# Substitutions in a nanobody against PTS system lactose-specific transporter subunit IIA

Target, the bacterial PTS system lactose-specific transporter subunit IIA: MEKYEQIAFQIISNVGMAKSTFMEAISKSKEGNYTDADNLLKEGNQYLIDGHKVHKDLIQEEAKGESIPMNLLLVHAEDQLMSSEIIKEMAKELIYIHKHYKNN

Starting binder, a 120-residue nanobody (VHH): QVQLQESGGGLVQPGGSLRLSCAASGLTYIVYRMSWYRQAPGKERELVATTLSSSDYTQYADSVKGRFTISRDNAKNTVSLQMNSLKPEDTAVYYCNLKVLVGTEPVDYWGQGTQVTVSS

Predicted starting complex, target first:
């Protein structure tokens, strides 16, 4: 139980960092700072990679026949990971738009 | 009570080197990002270098790439910045920044800053 709580917190934590970083990237693109926006997008993606790495370990345990408890904390961690992927794709599109509209 | 202590600033001639160090104490949260920022007089604070605590990922401002190297020691929550081939335009107050999660909210902790002056 403590193990799966730690796994869930790791996913939620990395997702939180990723979301915050993607939002900052969008903000920088609004200011015309596209270098910072691109760098923040890369940083945010590193947090997502770390979150997915933790999630992959959990999937591999279940594939080996481990009984993984389904509790609200783990379900929440899964939902947060998915929402961050969406936010990443939205941030990419928004940065592209700001870059190609000549700082509108 | 989280406290960040920068050290290593000073006066140096162009082409010289300095090594900045920042040590965190009282930190009970996992650090996700360690960064150096700088602020020159009359300018906005700008990111100089970033390293992530869980990977080998690093970022540098274009103006310092190839000259500055960020490094960290996760066990001590210490981040360092090796600054080589210093130029007058590197003159600024350099700030250590740690980003942590408090609950689910990202929070930044900042040092007091250390002055770096590059002049002939």
């Amino acid at each position: 139980m403590e193990k799966y709580e730690q796994i869930a917190f790791q996913i939620i934590s990395n997702v939180g960092m990723a979301k915050s970083t993607f939002m900052e990237a969008i903000s920088k693109s609004k200011e015309g700072n596209y270098t910072d926006a691109d760098n923040l997008l890369k940083e945010g993606n590193q947090y997502l990679i770390d979150g997915h790495k933790v999630h992959k370990d959990l999937i591999q345990e279940e594939a080996k026949g481990e009984s993984i408890p389904m509790n609200l904390l783990l379900v929440h961690a899964e939902d947060q990971l998915m929402s961050s992927e969406i936010i990443k794709e939205m941030a990419k599109e928004l940065i592209y738009i700001h870059k190609h509209y000549k700082n509108n | 009570q989280v406290q960040l202590q920068e050290s290593g600033g000073g006066l140096v001639q162009p082409g010289g080197s300095l090594r900045l160090s920042c040590a965190a104490s009282g930190l009970t949260y996992i650090v996700y990002r360690m960064s150096w920022y700088r602020q020159a007089p009359g300018k906005e604070r700008e990111l100089v270098a970033t390293t992530l605590s869980s990977s080998d990922y690093t970022q540098y401002a274009d103006s310092v790439k190839g000259r500055f190297t960020i490094s960290r020691d996760n066990a001590k929550n210490t981040v360092s910045l090796q600054m080589n081939s210093l130029k007058p335009e590197d003159t600024a107050v350099y700030y250590c920044n740690l980003k942590v999660l408090v609950g689910t909210e990202p929070v930044d902790y900042w040092g007091q800053g250390t002055q770096v002056t590059v002049s002939s």

The site lay on target helices, where Met17 and Tyr47 offered nonpolar surface among polar and charged neighbours. In the binder's first recognition loop, CDR1, Tyr32 rested against both, and Arg33 formed a salt bridge with target Glu43. CDR2 covered the target from Asn39 to Asp50, while CDR3 gathered around target Met17.

Residues are numbered sequentially along each chain, without an antibody numbering scheme. Every structure, and every gain, loss or lack of change in binding, was computed rather than measured. Each mutant was made from and compared with the reference, the best design up to that point.

## Y32R, Y57V and L101H

For Y32R, Y57V and L101H, the model expected binding to fall. Binder Tyr32 and Leu101 had both packed against target Ser13 and Met17, and binder Tyr57 against target Lys42, Glu43 and Gln46. The mutant could not be placed with confidence. Removing two aromatic rings and adding polarity near the methionine plausibly spoiled the packing.

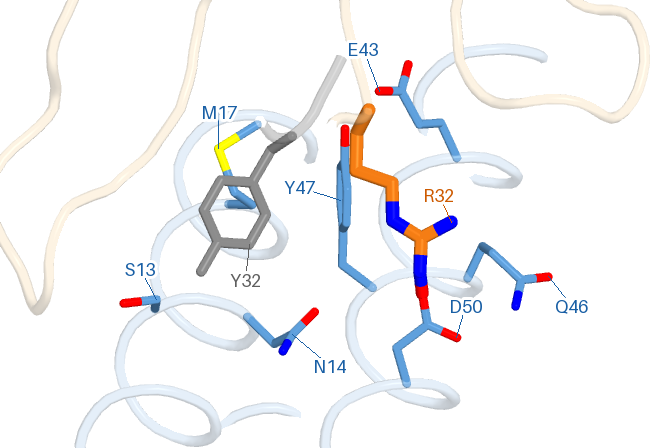
Y32R is shown near target Ser13, Met17 and Tyr47, with the old side chain gray, the new one orange and target residues blue. In every panel, a dashed line is a polar contact in that particular model; the description keeps to bonds found in a majority of the models.

## Y32V, S54W and K99S

Carrying Y32V, S54W and K99S, the binder was predicted to bind about as before, so the reference stood. Binder Val32 kept target Met17 and Tyr47 but lost Ser13, and binder Ser99 only grazed the methionine. Binder Trp54 exchanged a hydrogen bond to target Asp50 for packing against Gln10, Asn14 and Asp50, while binder Ser55 took over the bond. These gains may have offset the losses, which included contacts made by binder Leu52, Gln59 and Leu101.

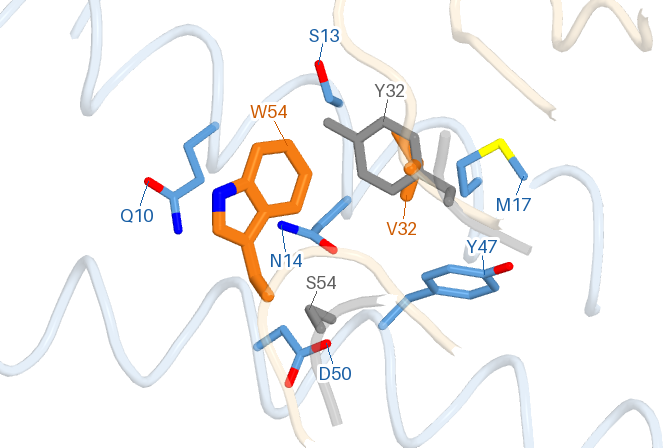
Y32V and S54W are shown with target Gln10, Asn14, Met17, Tyr47 and Asp50.

## I30S and L52K

Under I30S and L52K, predicted affinity went down. Binder Ile30 had made no lasting contact, whereas Leu52 had lain against target Glu43, Gln46 and Tyr47. No reliable pose emerged. Confining a charged lysine where a leucine had packed may have been costly, although I30S could also have contributed.

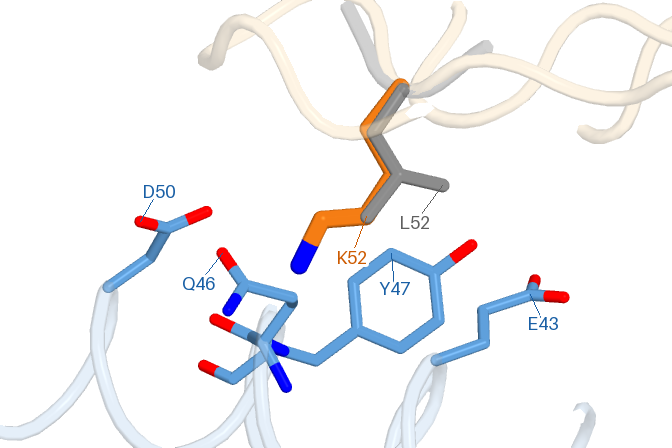
L52K is overlaid on the reference pose beside target Glu43, Gln46 and Tyr47.

## R33T, S55E and L101I

The computed outcome for R33T, S55E and L101I, relative to the reference, was a loss. The mutant's position was uncertain, but threonine could not preserve the salt bridge to target Glu43. S55E also added negative charge where the binder had brushed target Gln46, and L101I reshaped a side chain that had met target Ser13 and Met17.

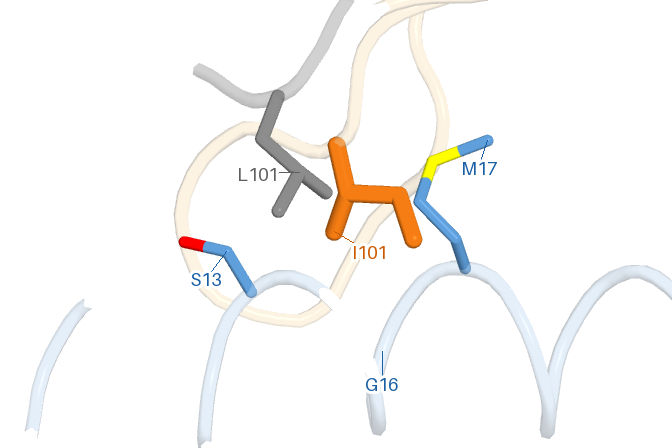
L101I is overlaid on the reference pose beside target Ser13, Gly16 and Met17.

## Y57D, Q59S and P106L

With Y57D, Q59S and P106L, binding was expected to fall. All three binder positions had made contacts: Tyr57 along target Lys42, Glu43 and Gln46, Gln59 through a hydrogen bond to the backbone of target Asn39, and Pro106 against target Met17 and Ser20. The model found no convincing arrangement, perhaps because so much of the interface changed at once.

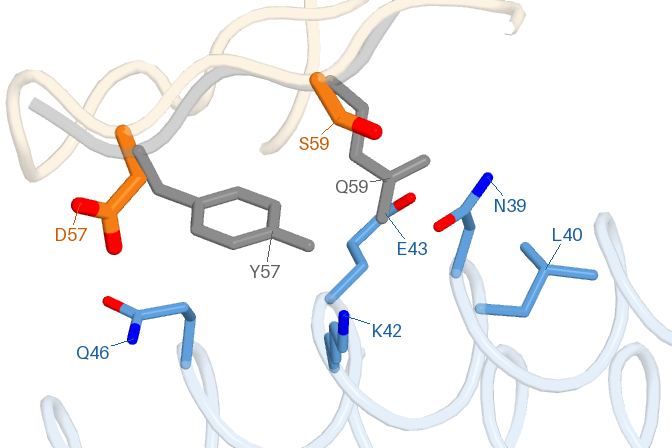
Y57D and Q59S are drawn on the reference pose with target Asn39, Lys42, Glu43 and Gln46.

## S54D and S55T

The mutant bearing S54D and S55T was predicted to bind less readily. Binder Ser54 had hydrogen-bonded to target Asp50, and binder Ser55 had skimmed target Gln46. Repulsion between two aspartates was a reasonable explanation, though there was no dependable pose to support it.

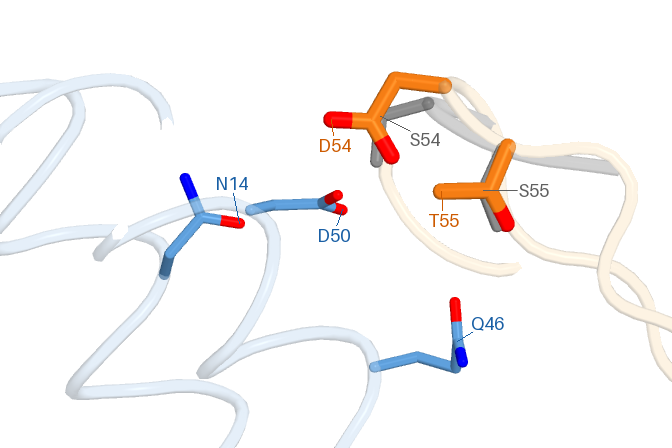
S54D and S55T are drawn on the reference pose with target Asn14, Gln46 and Asp50.

## L52V and S54A

Modelled affinity went down under L52V and S54A. The binding geometry was left unresolved. The shorter valine may have fallen short of target Glu43, Gln46 and Tyr47, and alanine lacked the hydroxyl that had bonded to target Asp50.

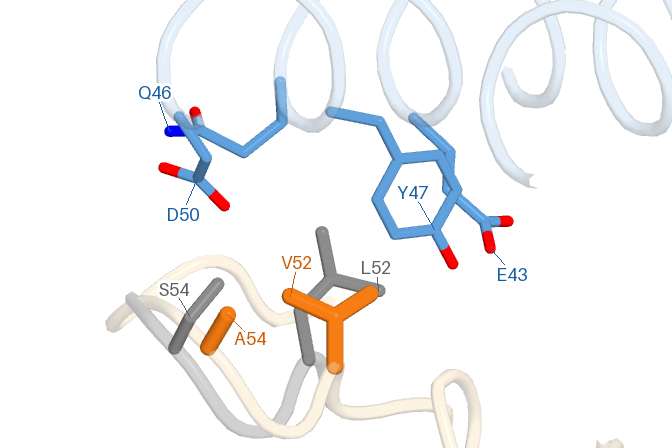
L52V and S54A appear beside target Glu43, Gln46, Tyr47 and Asp50.

## R33I, Y57N and L101V

Against the reference, R33I, Y57N and L101V gave a predicted loss. The substitutions removed the charge paired with target Glu43, took away the ring lying along target Lys42 to Gln46, and shortened a side chain at target Met17. No trustworthy complex was obtained, and the loss could not be assigned to any one change.

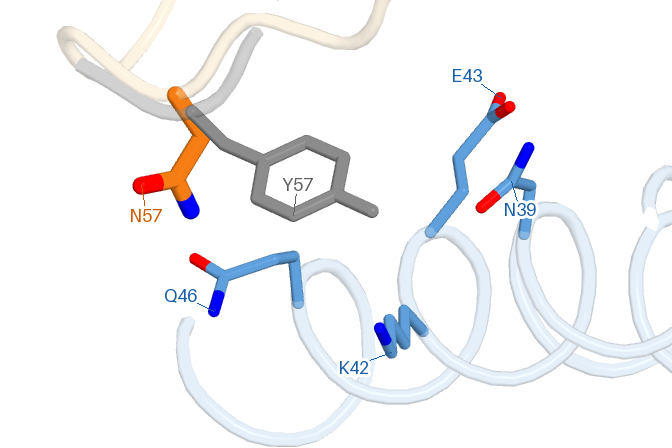
Y57N is superimposed on the reference pose near target Lys42, Glu43 and Gln46.

## Y32Q, R33E and Y57N

For Y32Q, R33E and Y57N, the model expected weaker binding. Two binder tyrosines that had packed on the helices became smaller amides, and the salt-bridge partner of target Glu43 became a like charge. Lost packing and repulsion were both plausible, but the mutant had no well-defined placement.

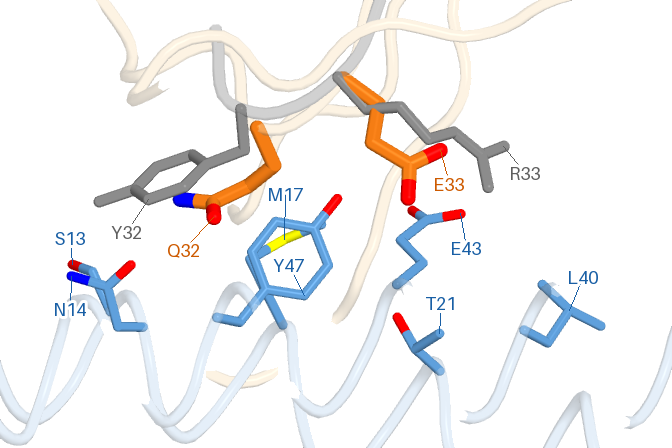
Y32Q and R33E are superimposed on the reference pose near target Ser13, Met17, Glu43 and Tyr47.

## T50S, Q59F and L101V

Carrying T50S, Q59F and L101V, the binder was predicted to bind far more readily, and this mutant became the reference. Binder Ser50 gave up a faint contact with target Glu43. Binder Phe59 still packed against target Asn39, without the backbone hydrogen bond. Binder Val101 met target Gly16 and Met17, where leucine had met Ser13 and Met17.

The pose also shifted. Binder Ile30 reached target Gln10 and binder Val31 reached target Ser13 and Asn14, while binder Tyr32 and Lys99 left the methionine. Glycine leaves a shallow hollow on a helix, which a compact valine may have suited. However, L101V had also appeared in a losing mutant, and no substitution could be credited alone.

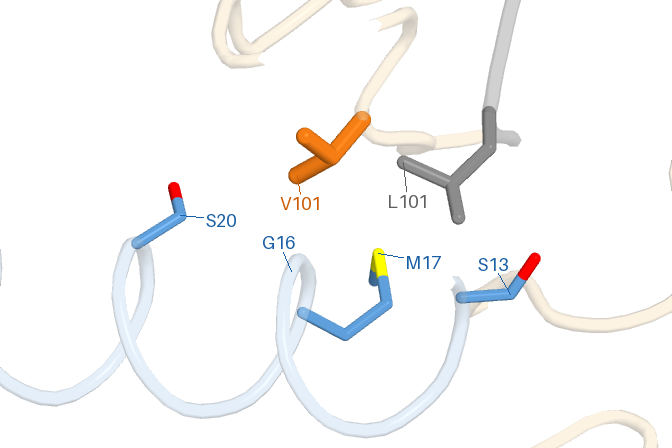
L101V is shown with target Ser13, Gly16, Met17 and Ser20.

## S50T and V100F

Under S50T and V100F, predicted affinity held about steady, and neither was kept. The restored binder Thr50 grazed target Glu43, and binder Phe100 touched target Met17 as lightly as valine had. This suggested that T50S had mattered little to the preceding gain, unless the two new changes cancelled.

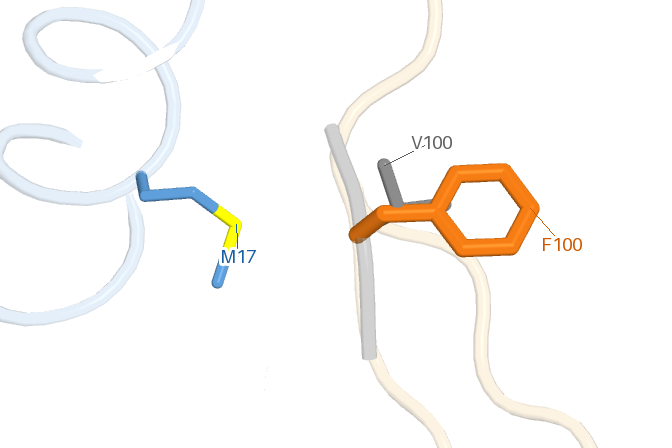
V100F appears beside target Met17.

## V31L and D108Y

The modelled outcome for V31L and D108Y was a loss relative to the reference. Binder Leu31 added target Met17 and Tyr47 to the valine's contacts, and binder Tyr108 hydrogen-bonded to target Glu24, where aspartate had made no steady contact. Binder Arg33 also bridged to that glutamate, and binder Lys99 bonded to target Thr21. Although binder Ile30 lost target Gln10, the contacts mostly grew and did not explain the result.

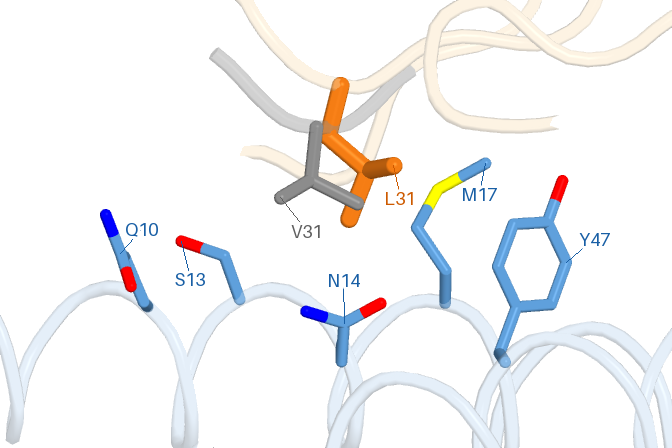
V31L is shown with target Gln10, Ser13, Asn14, Met17 and Tyr47.

## T104D and D108Y

For T104D and D108Y, the model expected binding to rise, and both were carried into a new reference. Binder position 104 made no steady contact before or after, and Tyr108 only brushed target Glu24. Elsewhere, binder Arg33 gained a salt bridge to that glutamate, and binder Lys99 returned to target Met17. Removing an aspartate near an acidic patch may have helped indirectly, though T104D could not be discounted. The result also cast suspicion on V31L in the preceding mutant.

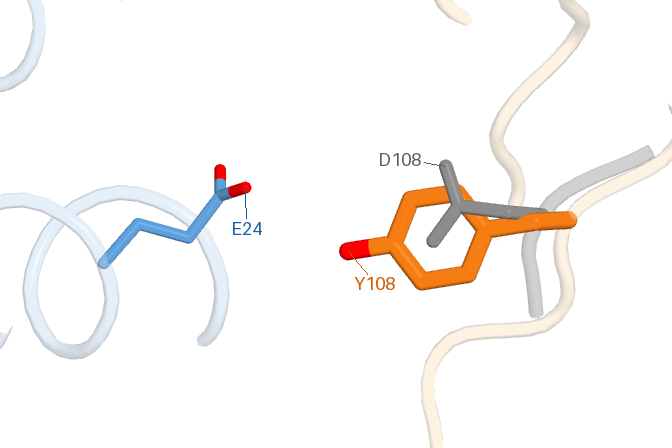
D108Y appears beside target Glu24.

## V31L and S54T

With V31L and S54T, the binder was predicted to bind far less readily. In the current reference, binder Val31 already packed against target Ser13, Asn14, Met17 and Tyr47, and leucine lost the last of these. Binder Thr54 lost the serine's slight contact with target Asp50, while binder Lys99 gained a hydrogen bond to target Thr21. These modest changes hardly accounted for so large a drop.

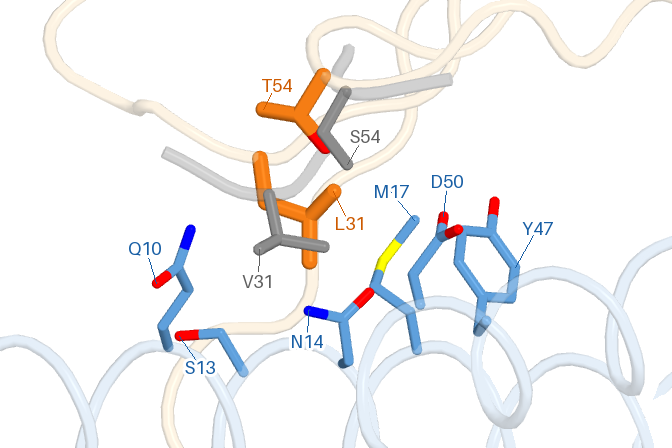
V31L and S54T are shown with target Ser13, Asn14, Met17, Tyr47 and Asp50.

## V31L and S50T

Computed affinity went down under V31L and S50T. Binder Leu31 kept the valine's partners, Thr50 grazed target Glu43, and binder Tyr108 gained a hydrogen bond to target Glu24, so no lost contact explained the decline. Since S50T had earlier been tolerated alongside V100F, the bulkier leucine was the likelier cause.

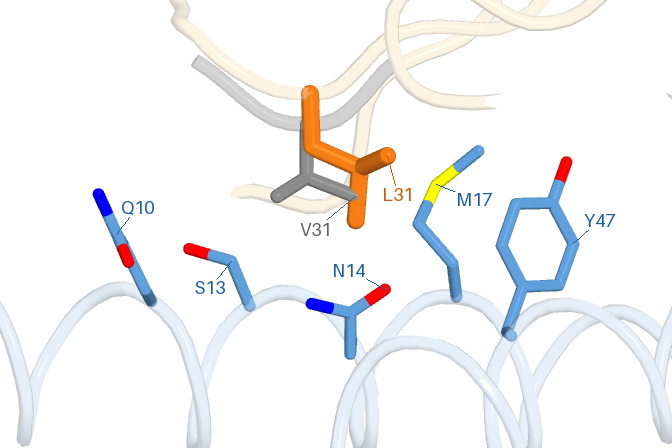
V31L appears among target Ser13, Asn14, Met17 and Tyr47.

## S55D and V100A

Compared with the reference, S55D and V100A produced a large predicted loss. Binder Ser55 had lightly touched target Gln46 and Asp50, and aspartate held neither. Binder Ala100 still skimmed target Met17, and binder Arg33 added packing against target Glu43. The new carboxylate may have been repelled by target Asp50, or alanine may have supported CDR3 less well.

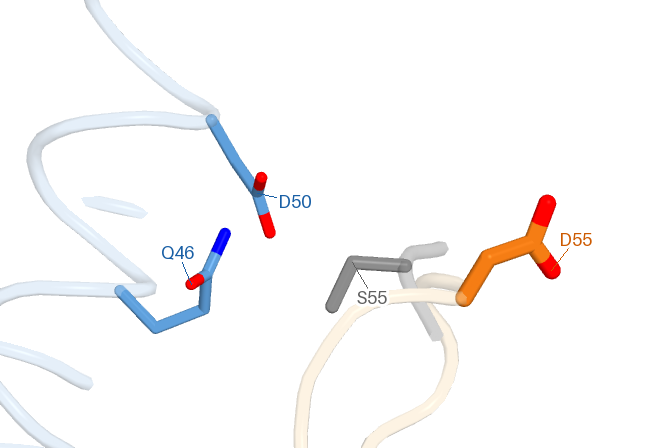
S55D is shown near target Gln46 and Asp50.

## K99Y and V101Y

For K99Y and V101Y, binding was expected to fall sharply. Binder Lys99 had packed against target Met17, hydrogen-bonded to Ser20 and formed a salt bridge with Glu24, while binder Val101 had sat over target Gly16 and Met17. The mutant could not be positioned reliably. The lysine's charge was gone, and two large rings probably crowded the helix.

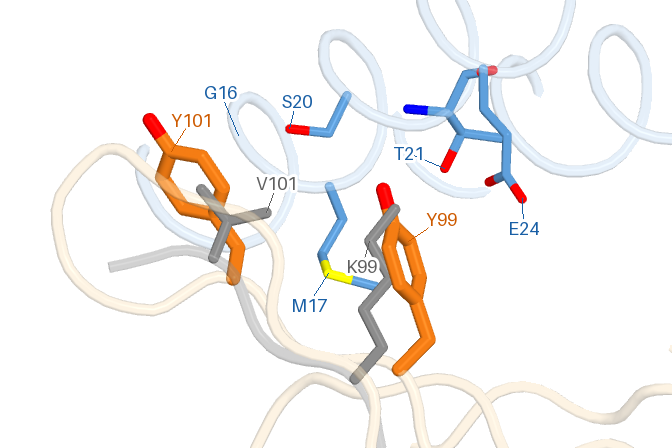
K99Y and V101Y are shown with target Gly16, Met17, Ser20, Thr21 and Glu24.

## S55W and P106V

The mutant bearing S55W and P106V was predicted to bind much less readily. Binder Trp55 lost the serine's light contacts with target Gln46 and Asp50, and binder Val106 grazed target Ser20 as proline had. The contacts left the size of the loss unexplained, though either substitution might have altered a loop's shape.

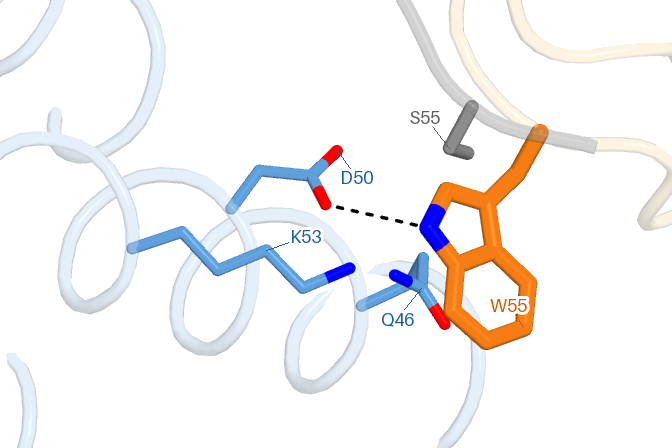
S55W appears near target Gln46, Asp50 and Lys53.

## The resulting design

The best design overall carried T50S, Q59F, L101V, T104D and D108Y. It was predicted to bind far better than the starting nanobody, with moderate confidence in the modelled interface.

Its sequence: QVQLQESGGGLVQPGGSLRLSCAASGLTYIVYRMSWYRQAPGKERELVASTLSSSDYTFYADSVKGRFTISRDNAKNTVSLQMNSLKPEDTAVYYCNLKVVVGDEPVYYWGQGTQVTVSS

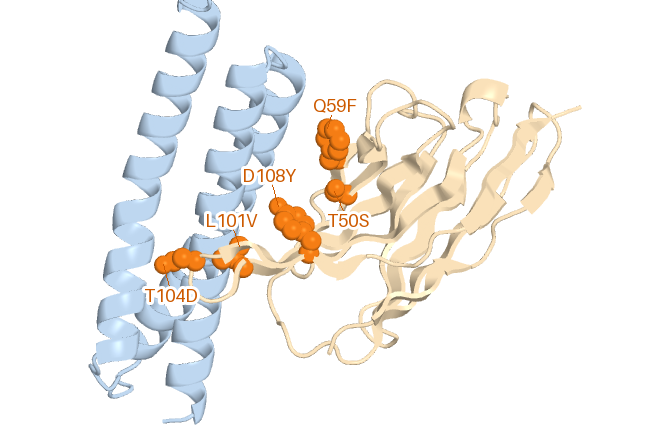
The whole final complex is shown with the target pale blue, the binder pale orange and the side chains that differ from the start as orange spheres.

## What the target wants from a binder

The predictions favored compact nonpolar side chains around target Met17. Binder Val31 covered target Ser13, Asn14, Met17 and Tyr47, and binder Val101 covered target Gly16 and Met17. Larger groups lay along the other helical stretch: binder Leu52 against target Glu43, Gln46 and Tyr47, binder Tyr57 against target Lys42 and Glu43, and binder Phe59 against target Asn39.

They also favored long, positively charged side chains facing the target's glutamates. Binder Arg33 bridged to target Glu24 and Glu43, while binder Lys99 engaged target Met17, Ser20 and Glu24.

Because substitutions were always combined, the things to avoid were inferred from groups of changes. On the binder, the predictions disfavored replacing Arg33, Leu52 or Tyr57, enlarging Val31 to leucine, putting tyrosines at 99 and 101 together, and placing acidic residues at 54 or 55, near target Asp50. Both mutants lacking binder Pro106 also fared worse. Extra contacts alone did not ensure better predicted binding.